Engineer: Which surface of the CRM domain-containing protein from Pseudomonadota does this antibody Fv cover?

The target: MPVALDKTTRLSLKKQAHHLKPIVQSGAAGLSDAVLAEIDRALTDHELVKVKLVADDKAAFKADVEQACEAMDAVCVQQIGRTATLYRPNPDKGDD

The starting Fv: VH: EVQLVQSGAEVKKPGESLKISCKGSGYDFDDHFLGWVRQMPGKGLEWMGMIFPGIDYTRYSPSFQGQVTISADKSITTAYLQWSSLKASDTAMYYCARIKSEEYFSYYDPWGQGTLVTVSS VL: DIVMTQTPLSSPVTLGQPASISCRSSQSLLLHNGDTSLSWLQQRPGQPPRLLIYKLSNRASGVPDRFSGSGAGTDFTLKISRVEAEDVGVYYCMQAPFLSATFGGGTKVEIK

Predicted structure:
Amino acid sequence: MPVALDKTTRLSLKKQAHHLKPIVQSGAAGLSDAVLAEIDRALTDHELVKVKLVADDKAAFKADVEQACEAMDAVCVQQIGRTATLYRPNPDKGDD
Amino acid sequence: EVQLVQSGAEVKKPGESLKISCKGSGYDFDDHFLGWVRQMPGKGLEWMGMIFPGIDYTRYSPSFQGQVTISADKSITTAYLQWSSLKASDTAMYYCARIKSEEYFSYYDPWGQGTLVTVSS
Amino acid sequence: DIVMTQTPLSSPVTLGQPASISCRSSQSLLLHNGDTSLSWLQQRPGQPPRLLIYKLSNRASGVPDRFSGSGAGTDFTLKISRVEAEDVGVYYCMQAPFLSATFGGGTKVEIK
Repeated sequence: MPVALDKTTRLSLKKQAHHLKPIVQSGAAGLSDAVLAEIDRALTDHELVKVKLVADDKAAFKADVEQACEAMDAVCVQQIGRTATLYRPNPDKGDD
Repeated sequence: EVQLVQSGAEVKKPGESLKISCKGSGYDFDDHFLGWVRQMPGKGLEWMGMIFPGIDYTRYSPSFQGQVTISADKSITTAYLQWSSLKASDTAMYYCARIKSEEYFSYYDPWGQGTLVTVSS
Repeated sequence: DIVMTQTPLSSPVTLGQPASISCRSSQSLLLHNGDTSLSWLQQRPGQPPRLLIYKLSNRASGVPDRFSGSGAGTDFTLKISRVEAEDVGVYYCMQAPFLSATFGGGTKVEIK
């Protein structure tokens, strides 16, 4: 189960997300194992990560985000267009 | 046919280093996770960690973090499990397995034949 | 942390009779898309583990139809409809989320 966020923390993360650029992008293959591995590495290193996902429509994009969050044990804090900002704290490692 | 072929059995003394191998064939080695699993004599299966060779990304079980090194050489489709200093408690059978993912499902198929490591005086 | 608990530890069975192995997870293995991330492995004596069942109920290639998997939520069952001599071994349930893998403690099937 992903971390539960209180309202104040979620709002703070949303504000931070506006300043992020996507650092992981899916290609025509979508959420391949390579993309998932990159997302996991990025979340481990940065905790708050913006990703861009190729999807046919908004419903497909939302489904992909939900599946990615489930796989990564992450919370989606914001979706804008075809980007999603994911959050997963890493209490076992220091911040980058 | 997808195959994982592991290096042969090893008999070592405490304090020695060791690197065992798992060579994959019949699939795209760079695009799949490969996992390592320990089975101590008479015991069950323990997940040690995994590697995605395409981006050289590794993930370790907390129990094995810092105890072993997982690596791969993509040019020869081979993954490695390595100890810098073996202990008697490292005596076990070690398996590699390809991790097959279908939309976030992971299952381990096929498995290598195993590498028996014996560490004794 | 997901804990996978198997029962029984040992299941002596008469040849030709059914066997049933239970696995319980500490959390639901149901994924958002409706699939269940549970696998079963067979390890015959002296052999590596072999995938039997994936996604709760799908038999892996080459697995006889006497093996079936079922369950929901946190409770899962592997059934062997008619145990044969080659079915002797240890059976493990397994869940493998993207981030790790967890095995049950194993159930030994043996002929009595």

Analyst: It covers a largely helical, acidic face, around D33 to T44 and A63 to D73, with nonpolar spots at L36, A37, A71 and M72. Every effect on binding here reflects how a model rates a predicted interface, so neither structures nor outcomes are measured. Antibody residues carry VH or VL and are numbered sequentially along each chain; unprefixed residues are the target's.

Engineer: What does VL F98→K do?

Analyst: The phenylalanine lies against L36, A71 and M72. The mutation is predicted to be advantageous, and this variant becomes the reference, the best design so far, on which new steps are built and judged. Lysine forms a salt bridge with D73, and VL L99 gains a backbone hydrogen bond to A71. Charge pairing probably outweighs the lost packing.

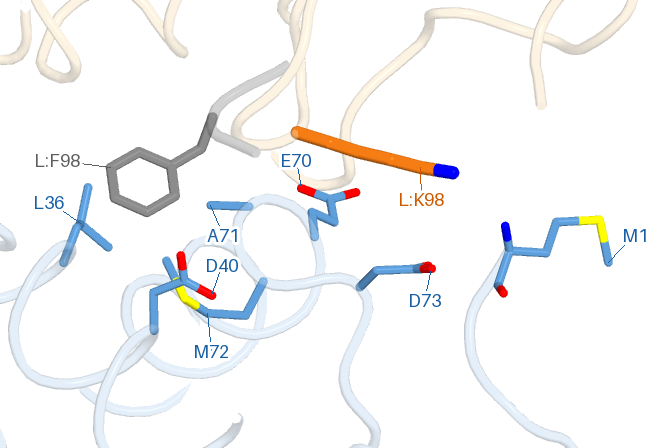
VL F98→K, with the old side chain gray, the new one orange and target residues, including L36, M72 and D73, blue. In every panel, a dashed line is a polar contact in that particular model; the text goes by what most predictions agree on, which may be fewer bonds.

Engineer: And VH F33→I with VH I55→W?

Analyst: Both original residues touch A37, and VH I55 also meets E38 and R41. The pair is expected to hurt badly. The antibody can no longer be placed reliably, so there are no contacts to show which mutation is responsible.

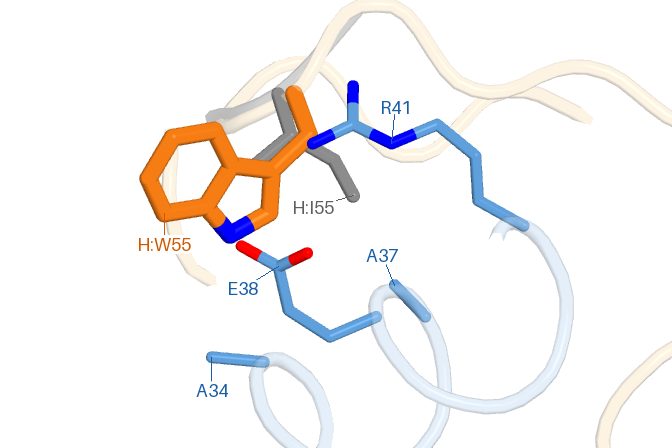
VH I55→W, overlaid on the earlier pose, near A37, E38 and R41.

Engineer: How about VH S101→G?

Analyst: This serine has a backbone hydrogen bond with D33. Glycine is predicted to impair binding. It only grazes D33, and the antibody shifts, with VL K98 trading D73 for D33. A more flexible loop may be the cause.

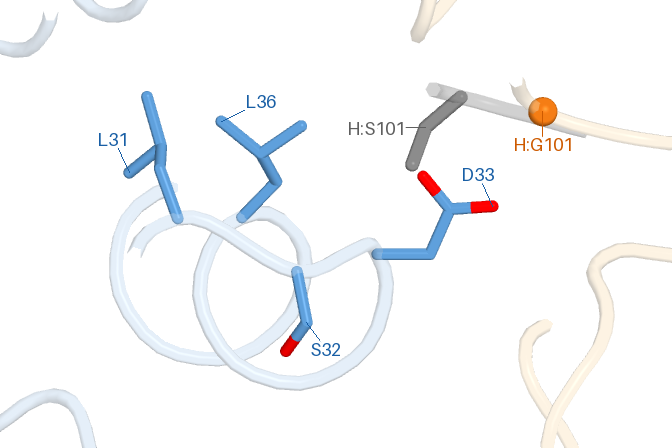
VH S101→G beside L31, D33 and L36.

Engineer: What if VH S101→E comes with VL H32→A?

Analyst: The serine bonds to D33, while the histidine rests on E66. This step is predicted to be severely damaging. No dependable pose emerges. Repulsion between glutamate and D33 is plausible, but cannot be separated from the loss of the histidine.

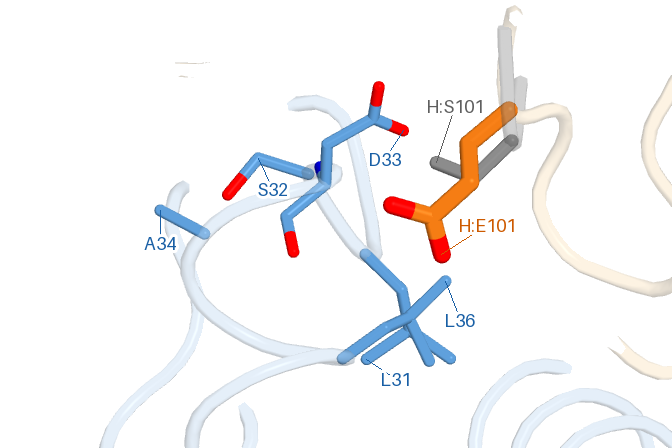
VH S101→E, overlaid on the earlier pose, near S32, D33 and A34.

Engineer: What happens with VL P97→R?

Analyst: Proline only brushes E70 and A71. Arginine is expected to help, and joins VL K98 in the reference. It lies along E70 and forms a salt bridge with it, while VH Y104 gains a hydrogen bond to D64. Another positive charge seems to suit this acidic edge.

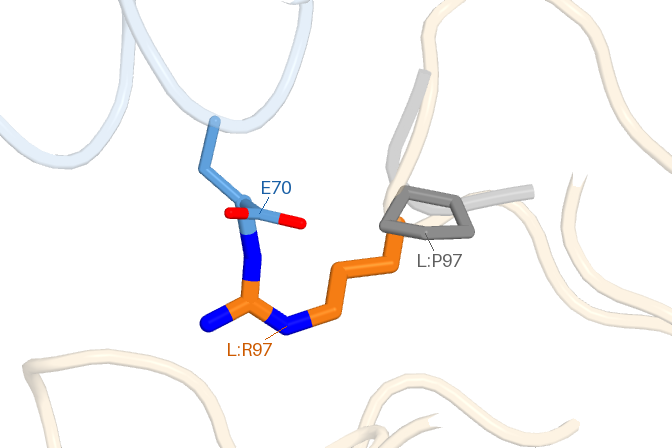
VL P97→R next to E70.

Engineer: And VH F52→Y together with VH S101→K?

Analyst: The phenylalanine covers D33, A34 and A37, and the serine hydrogen-bonds to D33. The pair is predicted to be tolerated, leaving the reference unchanged. Tyrosine covers the same residues, while lysine scarcely reaches D33. That suggests the serine's bond is dispensable, at least in this combination.

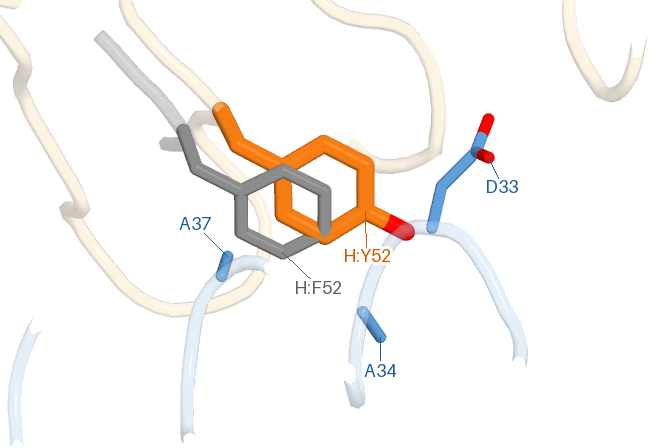
VH F52→Y beside D33, A34 and A37.

Engineer: What about VL R97→Y with VL K98→R?

Analyst: Both current residues form salt bridges with E70, and the lysine also pairs with D73. Predicted binding is sharply impaired. Those bridges vanish, as does the backbone bond from VL L99 to A71, although the new arginine still bonds to the E70 backbone. Simply keeping a positive charge in this loop appears insufficient.

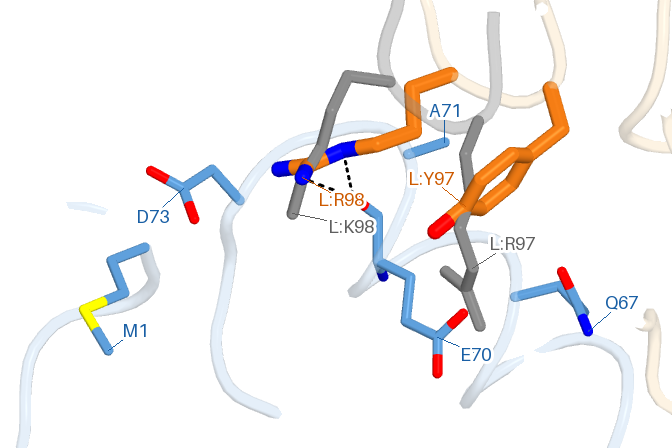
VL R97→Y and VL K98→R near E70, A71 and D73.

Engineer: How does VH R59→W fare?

Analyst: The arginine makes a salt bridge with D40, despite sitting near the positive R88. Tryptophan is expected to hurt greatly. The model finds no convincing arrangement, perhaps because a bulky neutral ring cannot replace that charge pair.

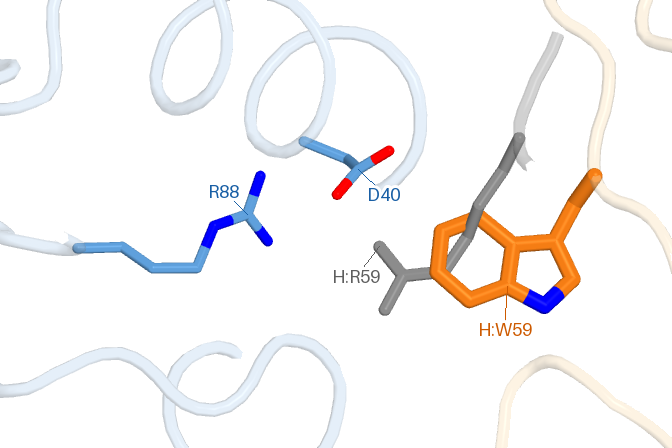
VH R59→W with D40 and R88.

Engineer: And VH F52→I plus VH E103→S?

Analyst: The ring spans D33, A34 and A37, whereas the glutamate has no lasting target contact. Together the mutations are predicted to be damaging. Isoleucine reaches only D33, serine stays unengaged, and neighboring VH I55 and VH Y57 lose packing. Losing the ring is the likelier cause, though this step does not isolate it.

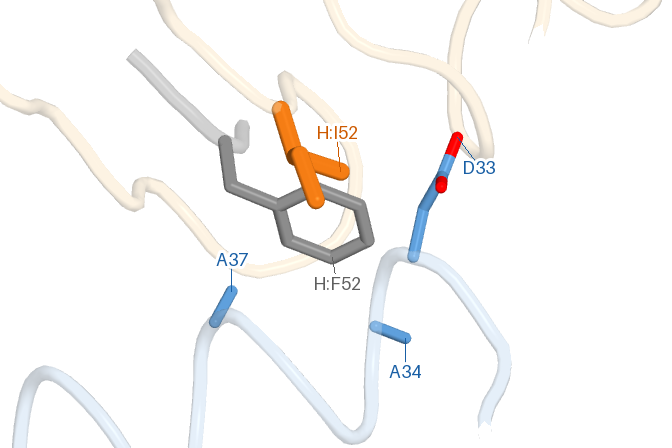
VH F52→I beside D33, A34 and A37.

Engineer: What does VH I55→F do?

Analyst: Isoleucine sits against A37, E38 and R41, with a backbone hydrogen bond to R41. Predicted binding is essentially unchanged, so the reference stays. Phenylalanine loses that bond but touches the same residues, which may be enough alongside new VH bonds to D33.

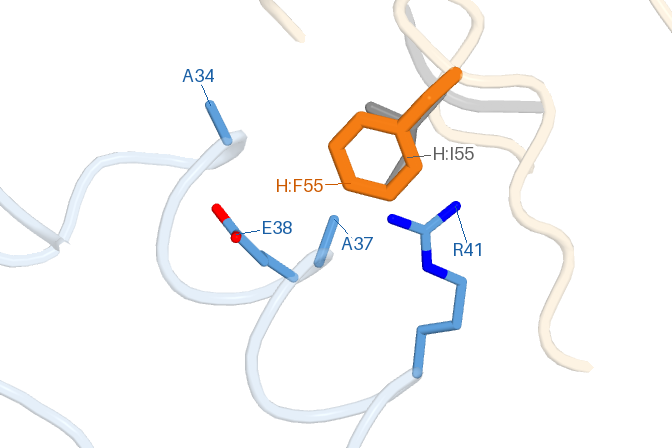
VH I55→F near A37, E38 and R41.

Engineer: How about VH Y57→F?

Analyst: Tyrosine contacts A37, D40 and R41 and hydrogen-bonds to D40. Removing its hydroxyl is predicted to be very damaging. The ring still meets D40 and R41, but the bond is gone, and VL H32 lets go of E66. The hydroxyl probably anchors the ring against the acidic D40.

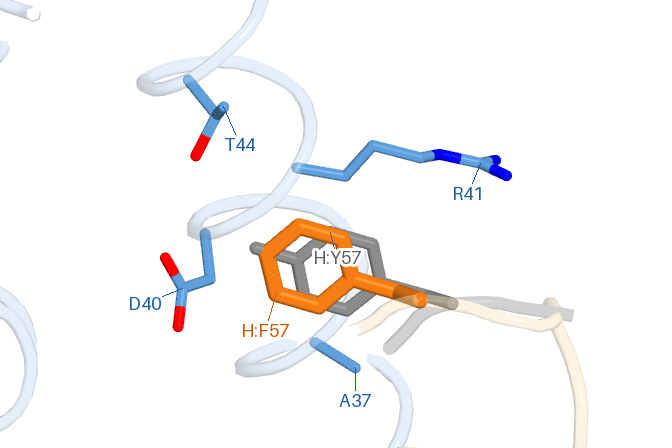
VH Y57→F among A37, D40, R41 and T44.

Engineer: And VH Y57→S?

Analyst: This replaces the same ring and D40 bond with a short polar side chain. It is expected to hurt, though less than phenylalanine. Serine touches only R41, its hydroxyl presumably falling short of D40. The contacts do not clearly explain the milder loss.

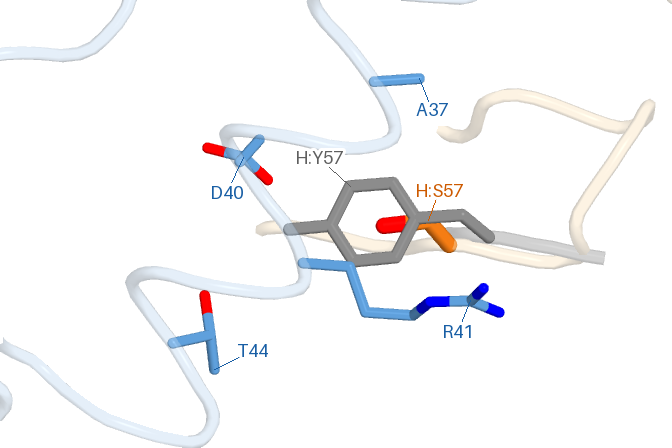
VH Y57→S among A37, D40, R41 and T44.

Engineer: What about VH Y104→K with VL Q27→I?

Analyst: The tyrosine hydrogen-bonds to D64 and leans on Q67, while the glutamine skims M1 and E70. The combination is predicted to impair binding severely. Lysine keeps Q67 and even forms a salt bridge with D64, but isoleucine makes no stable contact and VL K98 loses its bond to the E70 backbone. These changes hardly account for so large a drop.

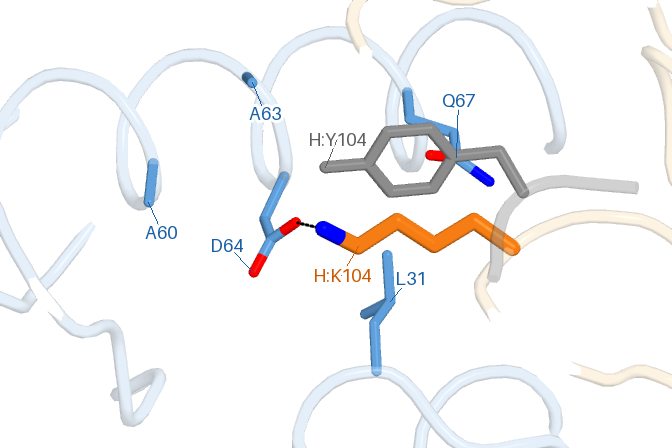
VH Y104→K near L31, D64 and Q67.

Engineer: And VH I99→G with VL H32→S?

Analyst: The isoleucine has only glancing contact with D33. The histidine bonds to E66 and lies against it and Q67. This pair is predicted to improve binding, and both mutations enter the reference. Serine bonds to the A63 backbone, VH Y104 reaches L31 and VH F105 meets D33, although VL R97 loses its salt bridge. Smaller residues may let the loops settle better, but neither can be credited alone.

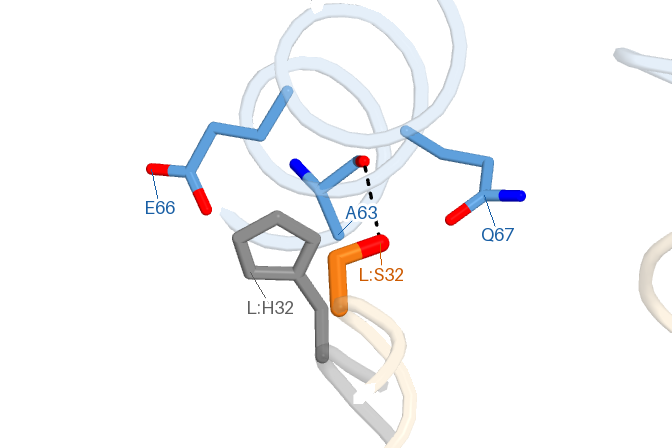
VL H32→S beside A63, E66 and Q67.

Engineer: What does VH I55→W do by itself?

Analyst: Isoleucine still spans A37, E38 and R41. Tryptophan is expected to hurt. It retains only E38, and VH F105 leaves D33. Since phenylalanine is tolerated in the earlier reference, the larger double ring may exceed the available room.

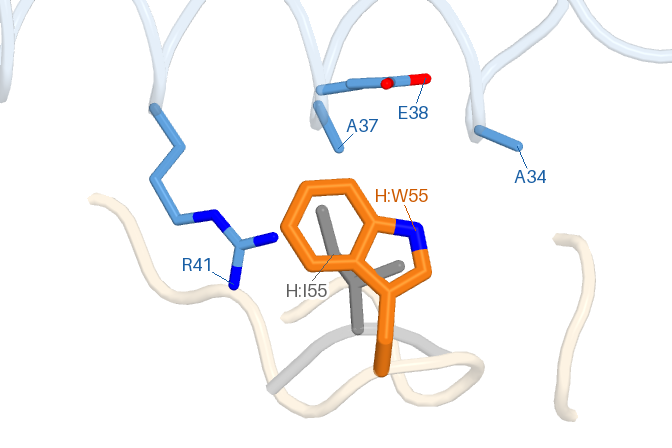
VH I55→W near A37, E38 and R41.

Engineer: How about VH Y57→R with VH F105→G?

Analyst: The tyrosine now bonds to both D40 and T44 and touches R41, and the phenylalanine rests on D33. Replacing both is predicted to be highly damaging. No trustworthy pose remains. Arginine might be repelled by R41, but losing either ring could also matter.

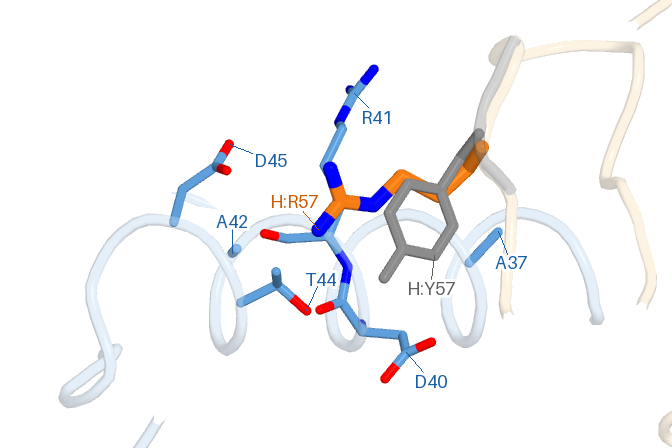
VH Y57→R, overlaid on the earlier pose, near D40, R41 and T44.

Engineer: And VL L99→V?

Analyst: Leucine reaches across both helices to D40, A71 and M72. Valine is expected to hurt substantially. The backbone bond to A71 survives, but the packing disappears, probably because valine is too short.

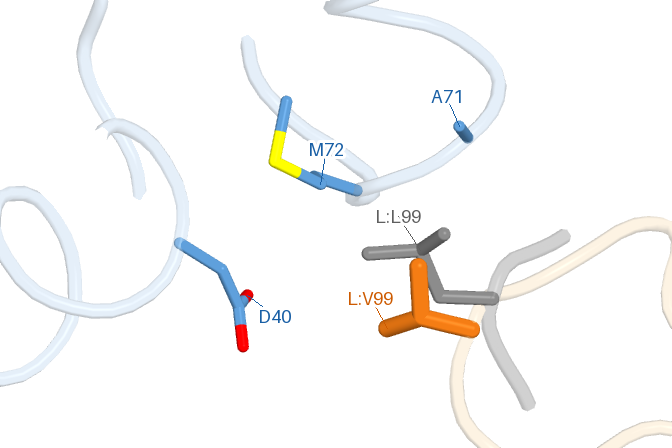
VL L99→V with D40, A71 and M72.

Engineer: What happens with VH R59→H and VL S32→L?

Analyst: Arginine pairs with D40, and serine bonds to the A63 backbone. The step is predicted to impair binding. Histidine hardly reaches D40, and leucine touches A63 and E66 without the hydrogen bond. Either lost polar interaction could contribute.

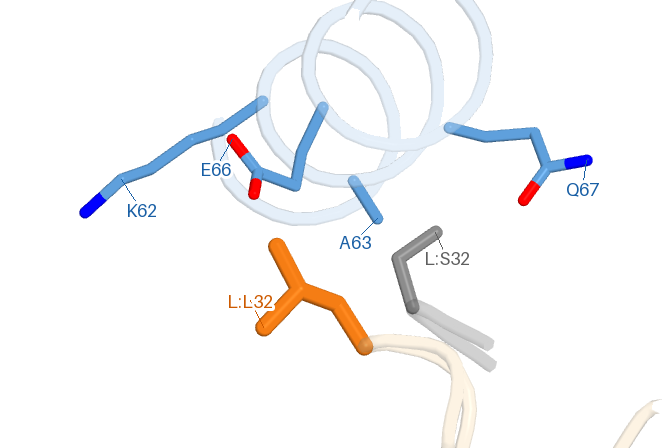
VL S32→L beside A63, E66 and Q67.

Engineer: Where does that leave the reference?

Analyst: The best design overall carries VH I99→G, VL H32→S, VL P97→R and VL F98→K. It is predicted to bind far better than the start, with a confidently modelled interface.

Its sequence: VH: EVQLVQSGAEVKKPGESLKISCKGSGYDFDDHFLGWVRQMPGKGLEWMGMIFPGIDYTRYSPSFQGQVTISADKSITTAYLQWSSLKASDTAMYYCARGKSEEYFSYYDPWGQGTLVTVSS VL: DIVMTQTPLSSPVTLGQPASISCRSSQSLLLSNGDTSLSWLQQRPGQPPRLLIYKLSNRASGVPDRFSGSGAGTDFTLKISRVEAEDVGVYYCMQARKLSATFGGGTKVEIK

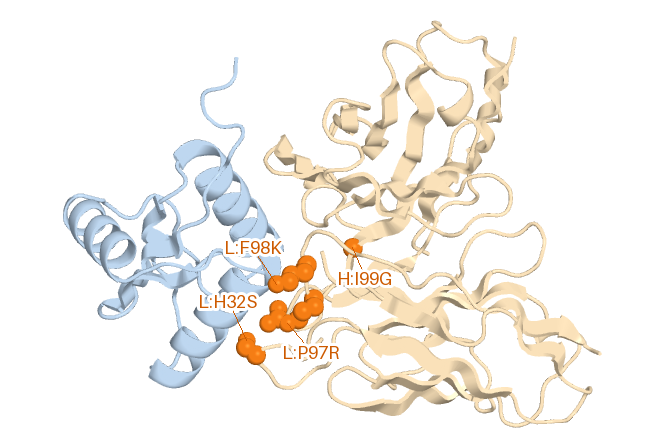
The whole final complex, with the target pale blue, the antibody pale orange and side chains that differ from the start as orange spheres.

Engineer: So what does this target want from a binder?

Analyst: Around D40, the predictions favor VH R59 for its salt bridge and VH Y57 for both ring and hydroxyl. Near A37, they favor an aromatic residue at VH 52 and isoleucine or phenylalanine at VH 55. Leucine at VL 99 links the helices, and VL R97 and VL K98 suit the acidic edge at E70 and D73. Tyrosine at VH 104 and the small pair VH G99 and VL S32 are also favored, though that evidence comes from combined mutations.

They argue against tryptophan at VH 55 or VH 59, glycine at VH 101, and seemingly mild trims such as VH Y57→F or VL L99→V. Even on this acidic face, positive charge is expected to help only where it is well placed, and a new salt bridge alone is no assurance of a better design.